# Nanobody replacements against a gamma-butyrobetaine hydroxylase-like domain

The target is gamma-butyrobetaine hydroxylase-like N-terminal domain-containing protein.

Target sequence: MSQNFGSQHCPEEIKVKKAERRLDIRFEDGAEFQIPAELLRVESPSAEVQGHGPGEKTLVAGRSHVGIIAVEPVGNYAVKIVFDDLHDSGIYTWDCLYWLGASQDQIWREYEAALAAAGLSRHPNATSTQAAAPKQSGCGCGSGGKGGCG

Starting nanobody, numbered sequentially rather than by an antibody scheme: QVQLVESGGGLVQPGGSLRLSCAASGFTIEEYEMNWVRQPPGKGLEWVSGIAGKVSIITYADSVEGRFTIIRDNDKKMVYLQMTSLKTEDTAVYYCAKDAEENRFYVGGDGEYDSEGQGTQVTVSS

Structure prediction before any mutation:
């Protein structure tokens, strides 16, 4: 198709690898990526993960075993992915998938560093999903006028 | 009226190749998951592969990954299953099946089928 309607990258084929918990994507420009379901989940372009403005992104932990149970096309430009932890609000444009694939080494390094700094793990445990929420309060810090409560 | 007609089955030696065809009519095939399922002798149905969406979102059963390729031609309303490196355990009646749900494609053939063809026999034998 000569008209991409706002997409710079167009996939030819998306293979869902259920056992490997990943997407394998071939794009028309010859690029091929293997994108783990965990990476898709923790970088979900959803309000739950990205928030509603700059700096509101949630550090999502405990998803090393997450799988994909369904995929829904959205127009001709994206897919919605349904994960087995019931997260289904991310709409992944073709350009988003290309970026995740092409940049995944750097994204992974930054993600693992953020987990380490927060004392969190990729692996599931009893507190991982709630411990990732950003603190909205600075009241405990004693500086009163800083505005760290919200 | 939805119709699915399979063809291309036959007798083949182990290690051989065969291409199954499914002619579809009465619906827009890229709006649904189209699946190959098979019934080995004396056993229940076993999902083999699925293809869905304009972009070709594809899944395979572990037992056929790397050996079978699902192909769809939207203009001709055809779905194919290219089989290579065939084994005796691939012997089955192969059916082309349409998933009931439009616009959601369940990984691993977990959807509900509302249509299937009469089947085509594949026999892999020395």
């Amino acid at each position: 198709m000569s008209q991409n309607f706002g997409s710079q990258h167009c996939p030819e084929e998306i293979k869902v690898k259920k056992a490997e918990r990943r997407l394998d994507i071939r794009f028309e420009d010859g690029a091929e990526f293997q994108i783990p379901a965990e990476l898709l989940r923790v970088e979900s372009p959803s309000a739950e993960v990205q928030g509603h403005g700059p700096g509101e992104k949630t550090l999502v932990a405990g998803r090393s075993h997450v799988g994909i149970i369904a995929v829904e096309p959205v127009g001709n430009y994206a897919v919605k992915i349904v994960f087995d932890d019931l997260h289904d609000s991310g709409i992944y444009t073709w350009d988003c998938l290309y970026w995740l694939g092409a940049s995944q080494d750097q994204i992974w390094r930054e993600y693992e560093a953020a987990l380490a700094a927060a004392g969190l793990s990729r692996h599931p445990n009893a507190t991982s999903t709630q411990a990732a929420a950003p603190k909205q309060s600075g009241c405990g810090c004693g500086s009163g006028g800083k505005g760290g409560c919200g | 009226q939805v119709q699915l007609v399979e063809s291309g089955g036959g007798l083949v030696q182990p290690g051989g190749s065969l291409r199954l065809s499914c002619a579809a009519s009465g619906f827009t095939i890229e709006e649904y998951e189209m699946n190959w399922v098979r019934q080995p002798p004396g056993k229940g149905l076993e999902w083999v592969s699925g293809i869905a969406g304009k972009v070709s979102i594809i899944t395979y059963a572990d037992s056929v990954e790397g050996r079978f390729t699902i192909i769809r031609d939207n203009d001709k309303k055809m779905v194919y299953l290219q089989m290579t490196s065939l084994k005796t355990e691939d012997t089955a009646v192969y059916y082309c099946a349409k998933d009931a749900e439009e616009n959601r494609f369940y990984v691993g053939g977990d959807g509900e089928y509302d249509s299937e063809g009469q089947g085509t026999q594949v026999t892999v034998s020395s």

All structures and binding effects here are computed, not measured.

## Round 1: Lys54Gly and Tyr106Asn

With Lys54Gly and Tyr106Asn, the complex is predicted to form less readily. Binder position 54 loses its faint contact with target Asn76, while Asn106 grazes target Ile69 and Ala70 as tyrosine did. Elsewhere, binder Ile58 leaves target Lys15 and binder Phe105 leaves target Pro73, so the cost may be indirect.

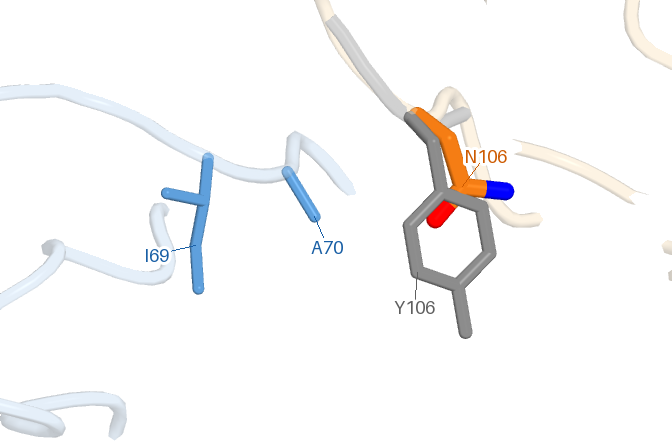
Tyr106Asn near target Ile69 and Ala70, with the old side chain gray, the new one orange and target residues blue. Throughout, dashed lines are the polar contacts of just the one model drawn; the text goes by what most predictions agree on, which may be fewer bonds.

## Round 2: Lys54Asp and Val107Glu

The Lys54Asp, Val107Glu variant's predicted engagement fades sharply. Binder position 54 still skims target Asn76. Binder Val107 nestles among target Val16, Lys18, Ile68 and Ile69, whereas glutamate touches only Ile69 and loses the backbone hydrogen bond to it. A carboxylate probably suits this largely nonpolar patch poorly. Binder Arg104 also loses its salt bridge to target Glu72.

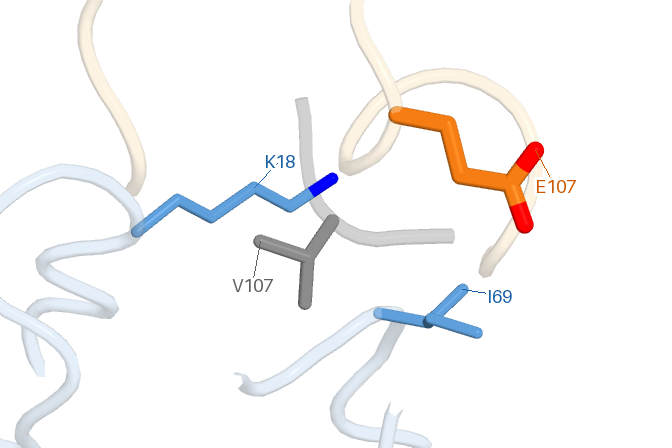
Val107Glu near target Lys18 and Ile69, with the old binder overlaid on the new pose.

## Round 3: Ile57Leu and Arg104Phe

For the binder carrying Ile57Leu and Arg104Phe, modelled association is disfavored relative to the best design so far. Leu57 keeps target Ile14 and adds Val71 and Pro73. Phe104 keeps target Ala70 and Glu72 and reaches Val82, but cannot form arginine's salt bridge. That loss may outweigh the added packing.

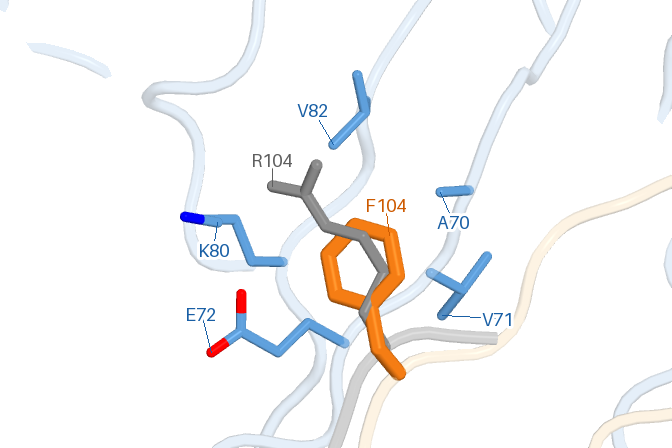
Arg104Phe near target Ala70, Glu72, Lys80 and Val82.

## Round 4: Ser56Ile and Ile57Leu

Relative to the best design so far, Ser56Ile and Ile57Leu make the predicted interaction much weaker. Binder position 56 retains its backbone hydrogen bond with target Ile14, and Leu57 adds packing against target Val71. These contacts do not explain the drop.

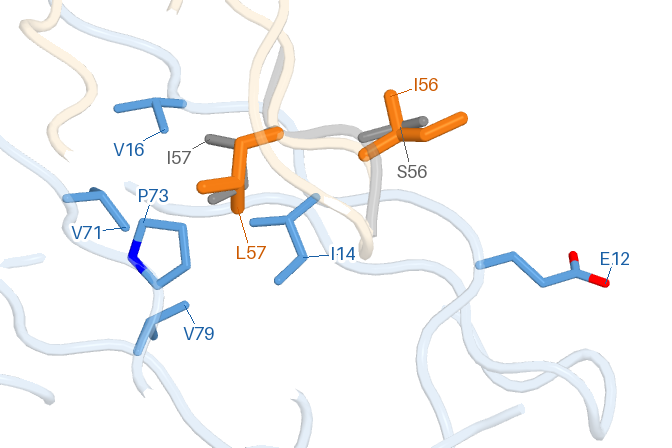
Ser56Ile and Ile57Leu near target Glu12, Ile14 and Val71.

## Round 5: Ile58Asn and Val107Met

After Ile58Asn and Val107Met, the complex is expected to form far less readily. Asn58 preserves isoleucine's contacts and adds a hydrogen bond to target Glu13. Met107 keeps target Val16 and bonds through its backbone to Lys18, but gives up packing on target Lys18, Ile68 and Ile69, along with the Ile69 backbone bond. As in round 2, losing valine's compact fit is a plausible cause.

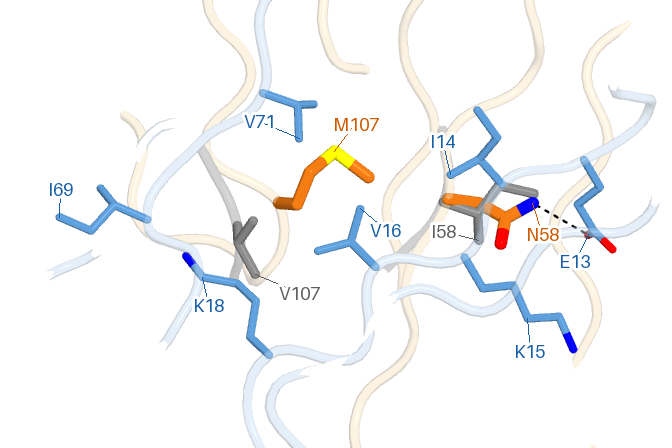
Ile58Asn and Val107Met near target Glu13, Val16, Lys18 and Ile69.

## Round 6: Lys54Ser and Val55Tyr

The Lys54Ser, Val55Tyr variant's engagement is predicted to fade. Ser54 has no lasting target contact. Binder Val55 sits against target Pro11, Ile14 and Trp94; tyrosine loses Ile14, perhaps because its ring is too bulky to settle there. The starting nanobody remains the best design so far.

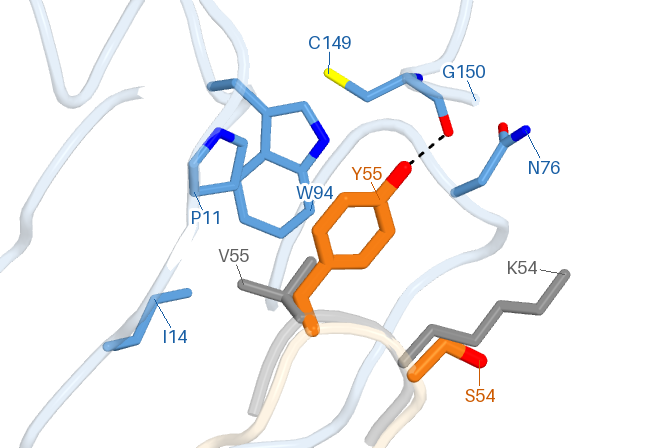
Lys54Ser and Val55Tyr near target Pro11, Ile14, Asn76 and Trp94.

## Round 7: Glu33Met and Ser56Pro

With Glu33Met and Ser56Pro in the binder, computed association is favored over the best design so far. Neither residue at binder position 33 holds a target contact. Pro56 keeps the backbone bond to target Ile14, which proline can accept through its carbonyl. Binder Ile58 loses target Lys15 and binder Val107 loses target Ile68, so contacts do not explain the gain; proline may instead preorganize the backbone. Both replacements carry forward.

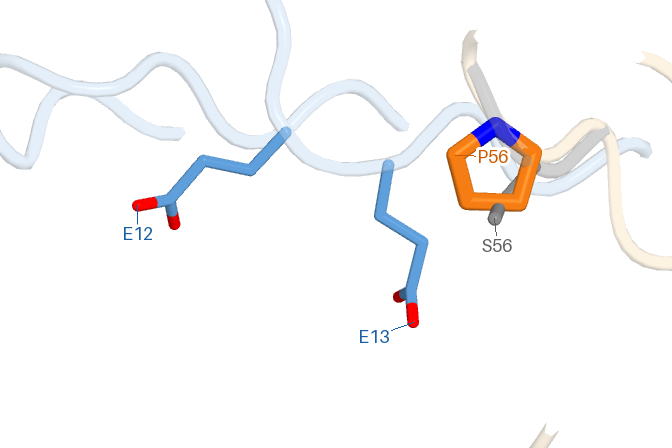
Ser56Pro near target Glu12 and Glu13.

## Round 8: Ile58Pro and Tyr106Phe

Against the best design so far, Ile58Pro and Tyr106Phe make the modelled interaction far weaker, and the binder cannot be placed reliably. Beforehand, binder Tyr106 rests on target Ala70, and binder Ile58 pairs its backbone with target Ile14 and Val16. Proline lacks an amide hydrogen and probably disrupts that strand pairing.

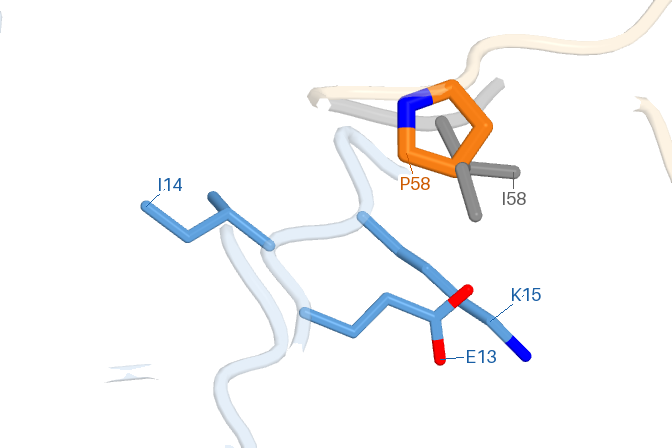
Ile58Pro near target Glu13, Ile14 and Lys15.

## Round 9: Pro56Leu and Tyr106Trp

Upon Pro56Leu and Tyr106Trp, the complex is predicted to form less readily. Leu56 retains the backbone bond to target Ile14, and Trp106 covers target Ile69 as well as Ala70. The contacts offer no explanation, though losing proline's rigidity would fit round 7.

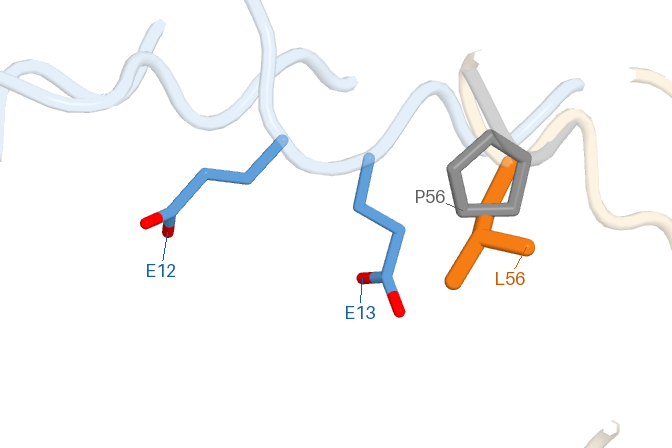
Pro56Leu near target Glu12 and Glu13.

## Round 10: Asn103Gly and Phe105Leu

The Asn103Gly, Phe105Leu variant's predicted engagement intensifies. Binder position 103 still only brushes target Val71 through Pro73. Leu105 keeps the backbone bond to target Val71 but releases Pro73, which binder Ile57 now contacts.

Binder Thr59 trades packing on target Val16 for a hydrogen bond to its backbone, and binder Val107 regains target Ile68, although binder Asp110 loses its salt bridge to target Lys18. The smaller residues may let the interface settle more snugly. Both are kept.

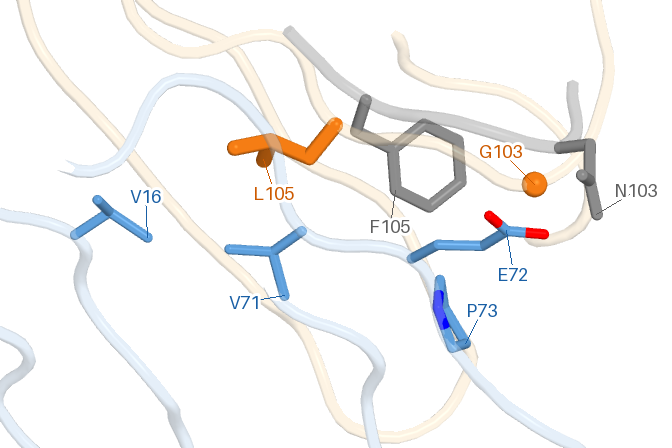
Asn103Gly and Phe105Leu near target Val16, Val71, Glu72 and Pro73.

## Round 11: Val55Tyr and Ile57Met

For the binder carrying Val55Tyr and Ile57Met, predicted association is strongly disfavored relative to the best design so far. Met57 adds target Val79 to isoleucine's contacts, but Tyr55 abandons target Pro11, Ile14 and Trp94 for Asn76. The binder shifts, and its Glu65 stops packing against target Lys17. Tyrosine again seems too large for position 55.

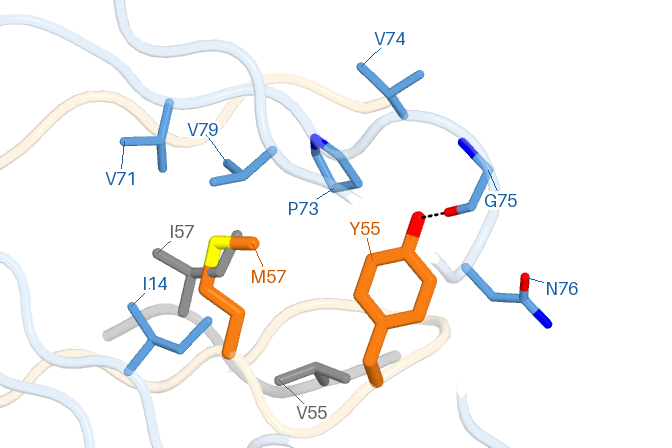
Val55Tyr and Ile57Met near target Ile14, Val71, Pro73, Asn76 and Val79.

## Round 12: Ala52Leu and Glu102Pro

Compared with the best design so far, Ala52Leu and Glu102Pro make the computed interaction stronger. Unlike alanine, Leu52 reaches target Pro73. Binder position 102 has no persistent contact before or after. Added nonpolar packing, a stiffer loop, or both could be responsible. Both replacements carry forward.

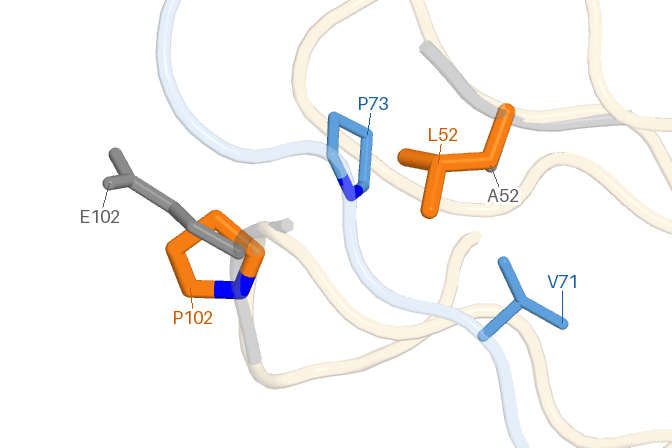
Ala52Leu and Glu102Pro with target Val71 and Pro73.

## Round 13: Gly103Arg and Arg104Ser

With Gly103Arg and Arg104Ser, the complex is expected to form about as readily. Arg103 only skims the target, as glycine did. Ser104 swaps the salt bridge with target Glu72 for a hydrogen bond and removes a positive charge near target Lys80, while binder Tyr106 takes over contact with target Ala70. These effects may balance. Neither replacement is kept.

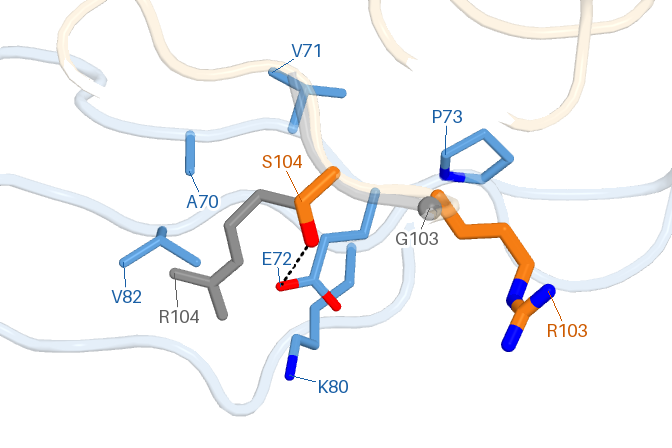
Gly103Arg and Arg104Ser near target Ala70, Glu72 and Lys80.

## Round 14: Thr59Ser and Leu105Met

The Thr59Ser, Leu105Met variant's modelled engagement remains roughly steady. Ser59 keeps the hydrogen bond to the backbone of target Val16, and Met105 keeps the backbone pairing with target Val71, which may explain the tolerance. The best design so far stands.

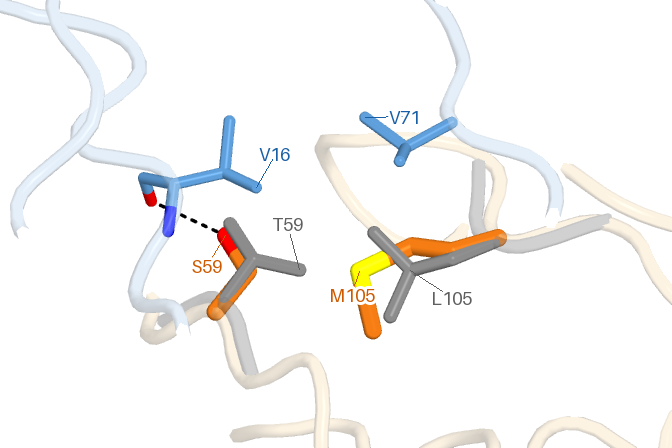
Thr59Ser and Leu105Met near target Val16 and Val71.

## Round 15: Glu31Lys and Gly103Asn

For the binder carrying Glu31Lys and Gly103Asn, predicted association is on par with the best design so far. Binder position 31 holds no target contact with either charge. Asn103 rests against target Pro73 and bonds to its backbone, without evident benefit. Neither replacement carries forward.

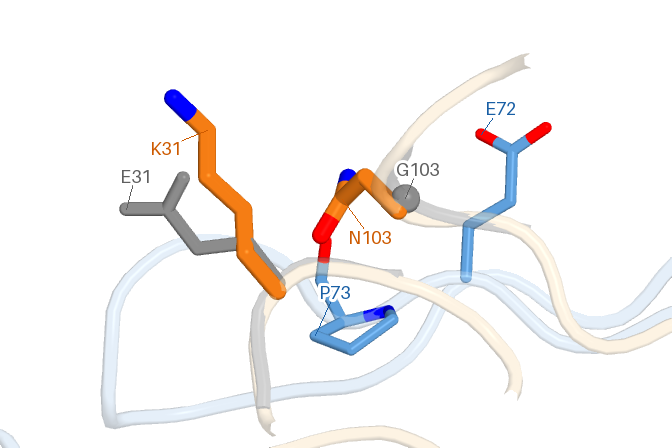
Glu31Lys and Gly103Asn with target Glu72 and Pro73.

## Round 16: Thr59Trp and Gly103Val

Relative to the best design so far, Thr59Trp and Gly103Val make the predicted interaction much weaker. Trp59 exchanges the hydrogen bond to target Val16 for packing on Val16 and Val71, while Val103 grazes only target Glu72. Binder Leu105 loses its backbone bond to target Val71, and binder Arg104 its packing on target Ala70 and Glu72. The bulky indole may push that loop away.

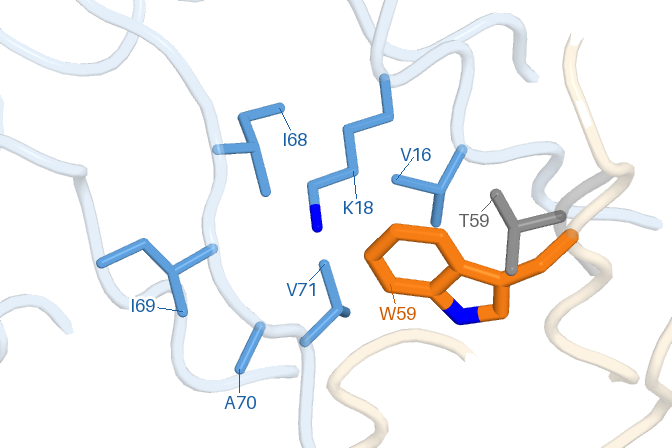
Thr59Trp near target Val16, Lys18, Ile69 and Val71.

## What this target wants from a binder

The best design overall comes from round 12 and carries Glu33Met, Ala52Leu, Ser56Pro, Glu102Pro, Asn103Gly and Phe105Leu. Its interface is modelled confidently, and it is predicted to bind far better than the start.

Final sequence: QVQLVESGGGLVQPGGSLRLSCAASGFTIEEYMMNWVRQPPGKGLEWVSGILGKVPIITYADSVEGRFTIIRDNDKKMVYLQMTSLKTEDTAVYYCAKDAEPGRLYVGGDGEYDSEGQGTQVTVSS

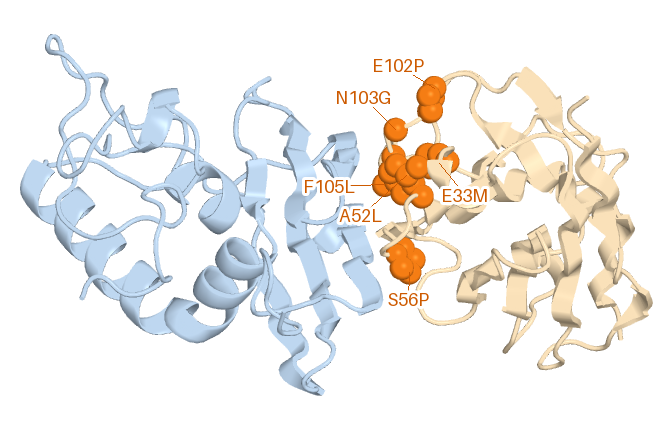
The final complex, with the target pale blue, the binder pale orange and side chains that differ from the start as orange spheres.

The predictions favor backbone pairing with the target's strands: binder positions 56 and 58 with target Ile14 and Val16, and binder positions 105 and 107 with target Val71 and Ile69. Because replacements come in pairs, individual side-chain preferences remain inferences.

Modest nonpolar side chains are favored around these bonds. Binder Val55 fits target Pro11, Ile14 and Trp94, and binder Val107 fits the patch around target Val16 and Ile69. Binder Ile57 and Leu52 cover target Pro73, proline appears to suit position 56, and leucine or methionine serves at 105.

For polar contacts, the predictions favor a small hydroxyl residue at binder position 59 and a partner for target Glu72 at 104, either arginine or, alongside Arg103, serine. Binder Glu65 supplies a salt bridge to target Lys17, though its importance is untested. The disfavored binders carry bulky aromatics at 55 or 59, proline at 58, isoleucine or leucine at 56, phenylalanine at 104, or long or charged side chains at 107, even when these add contacts.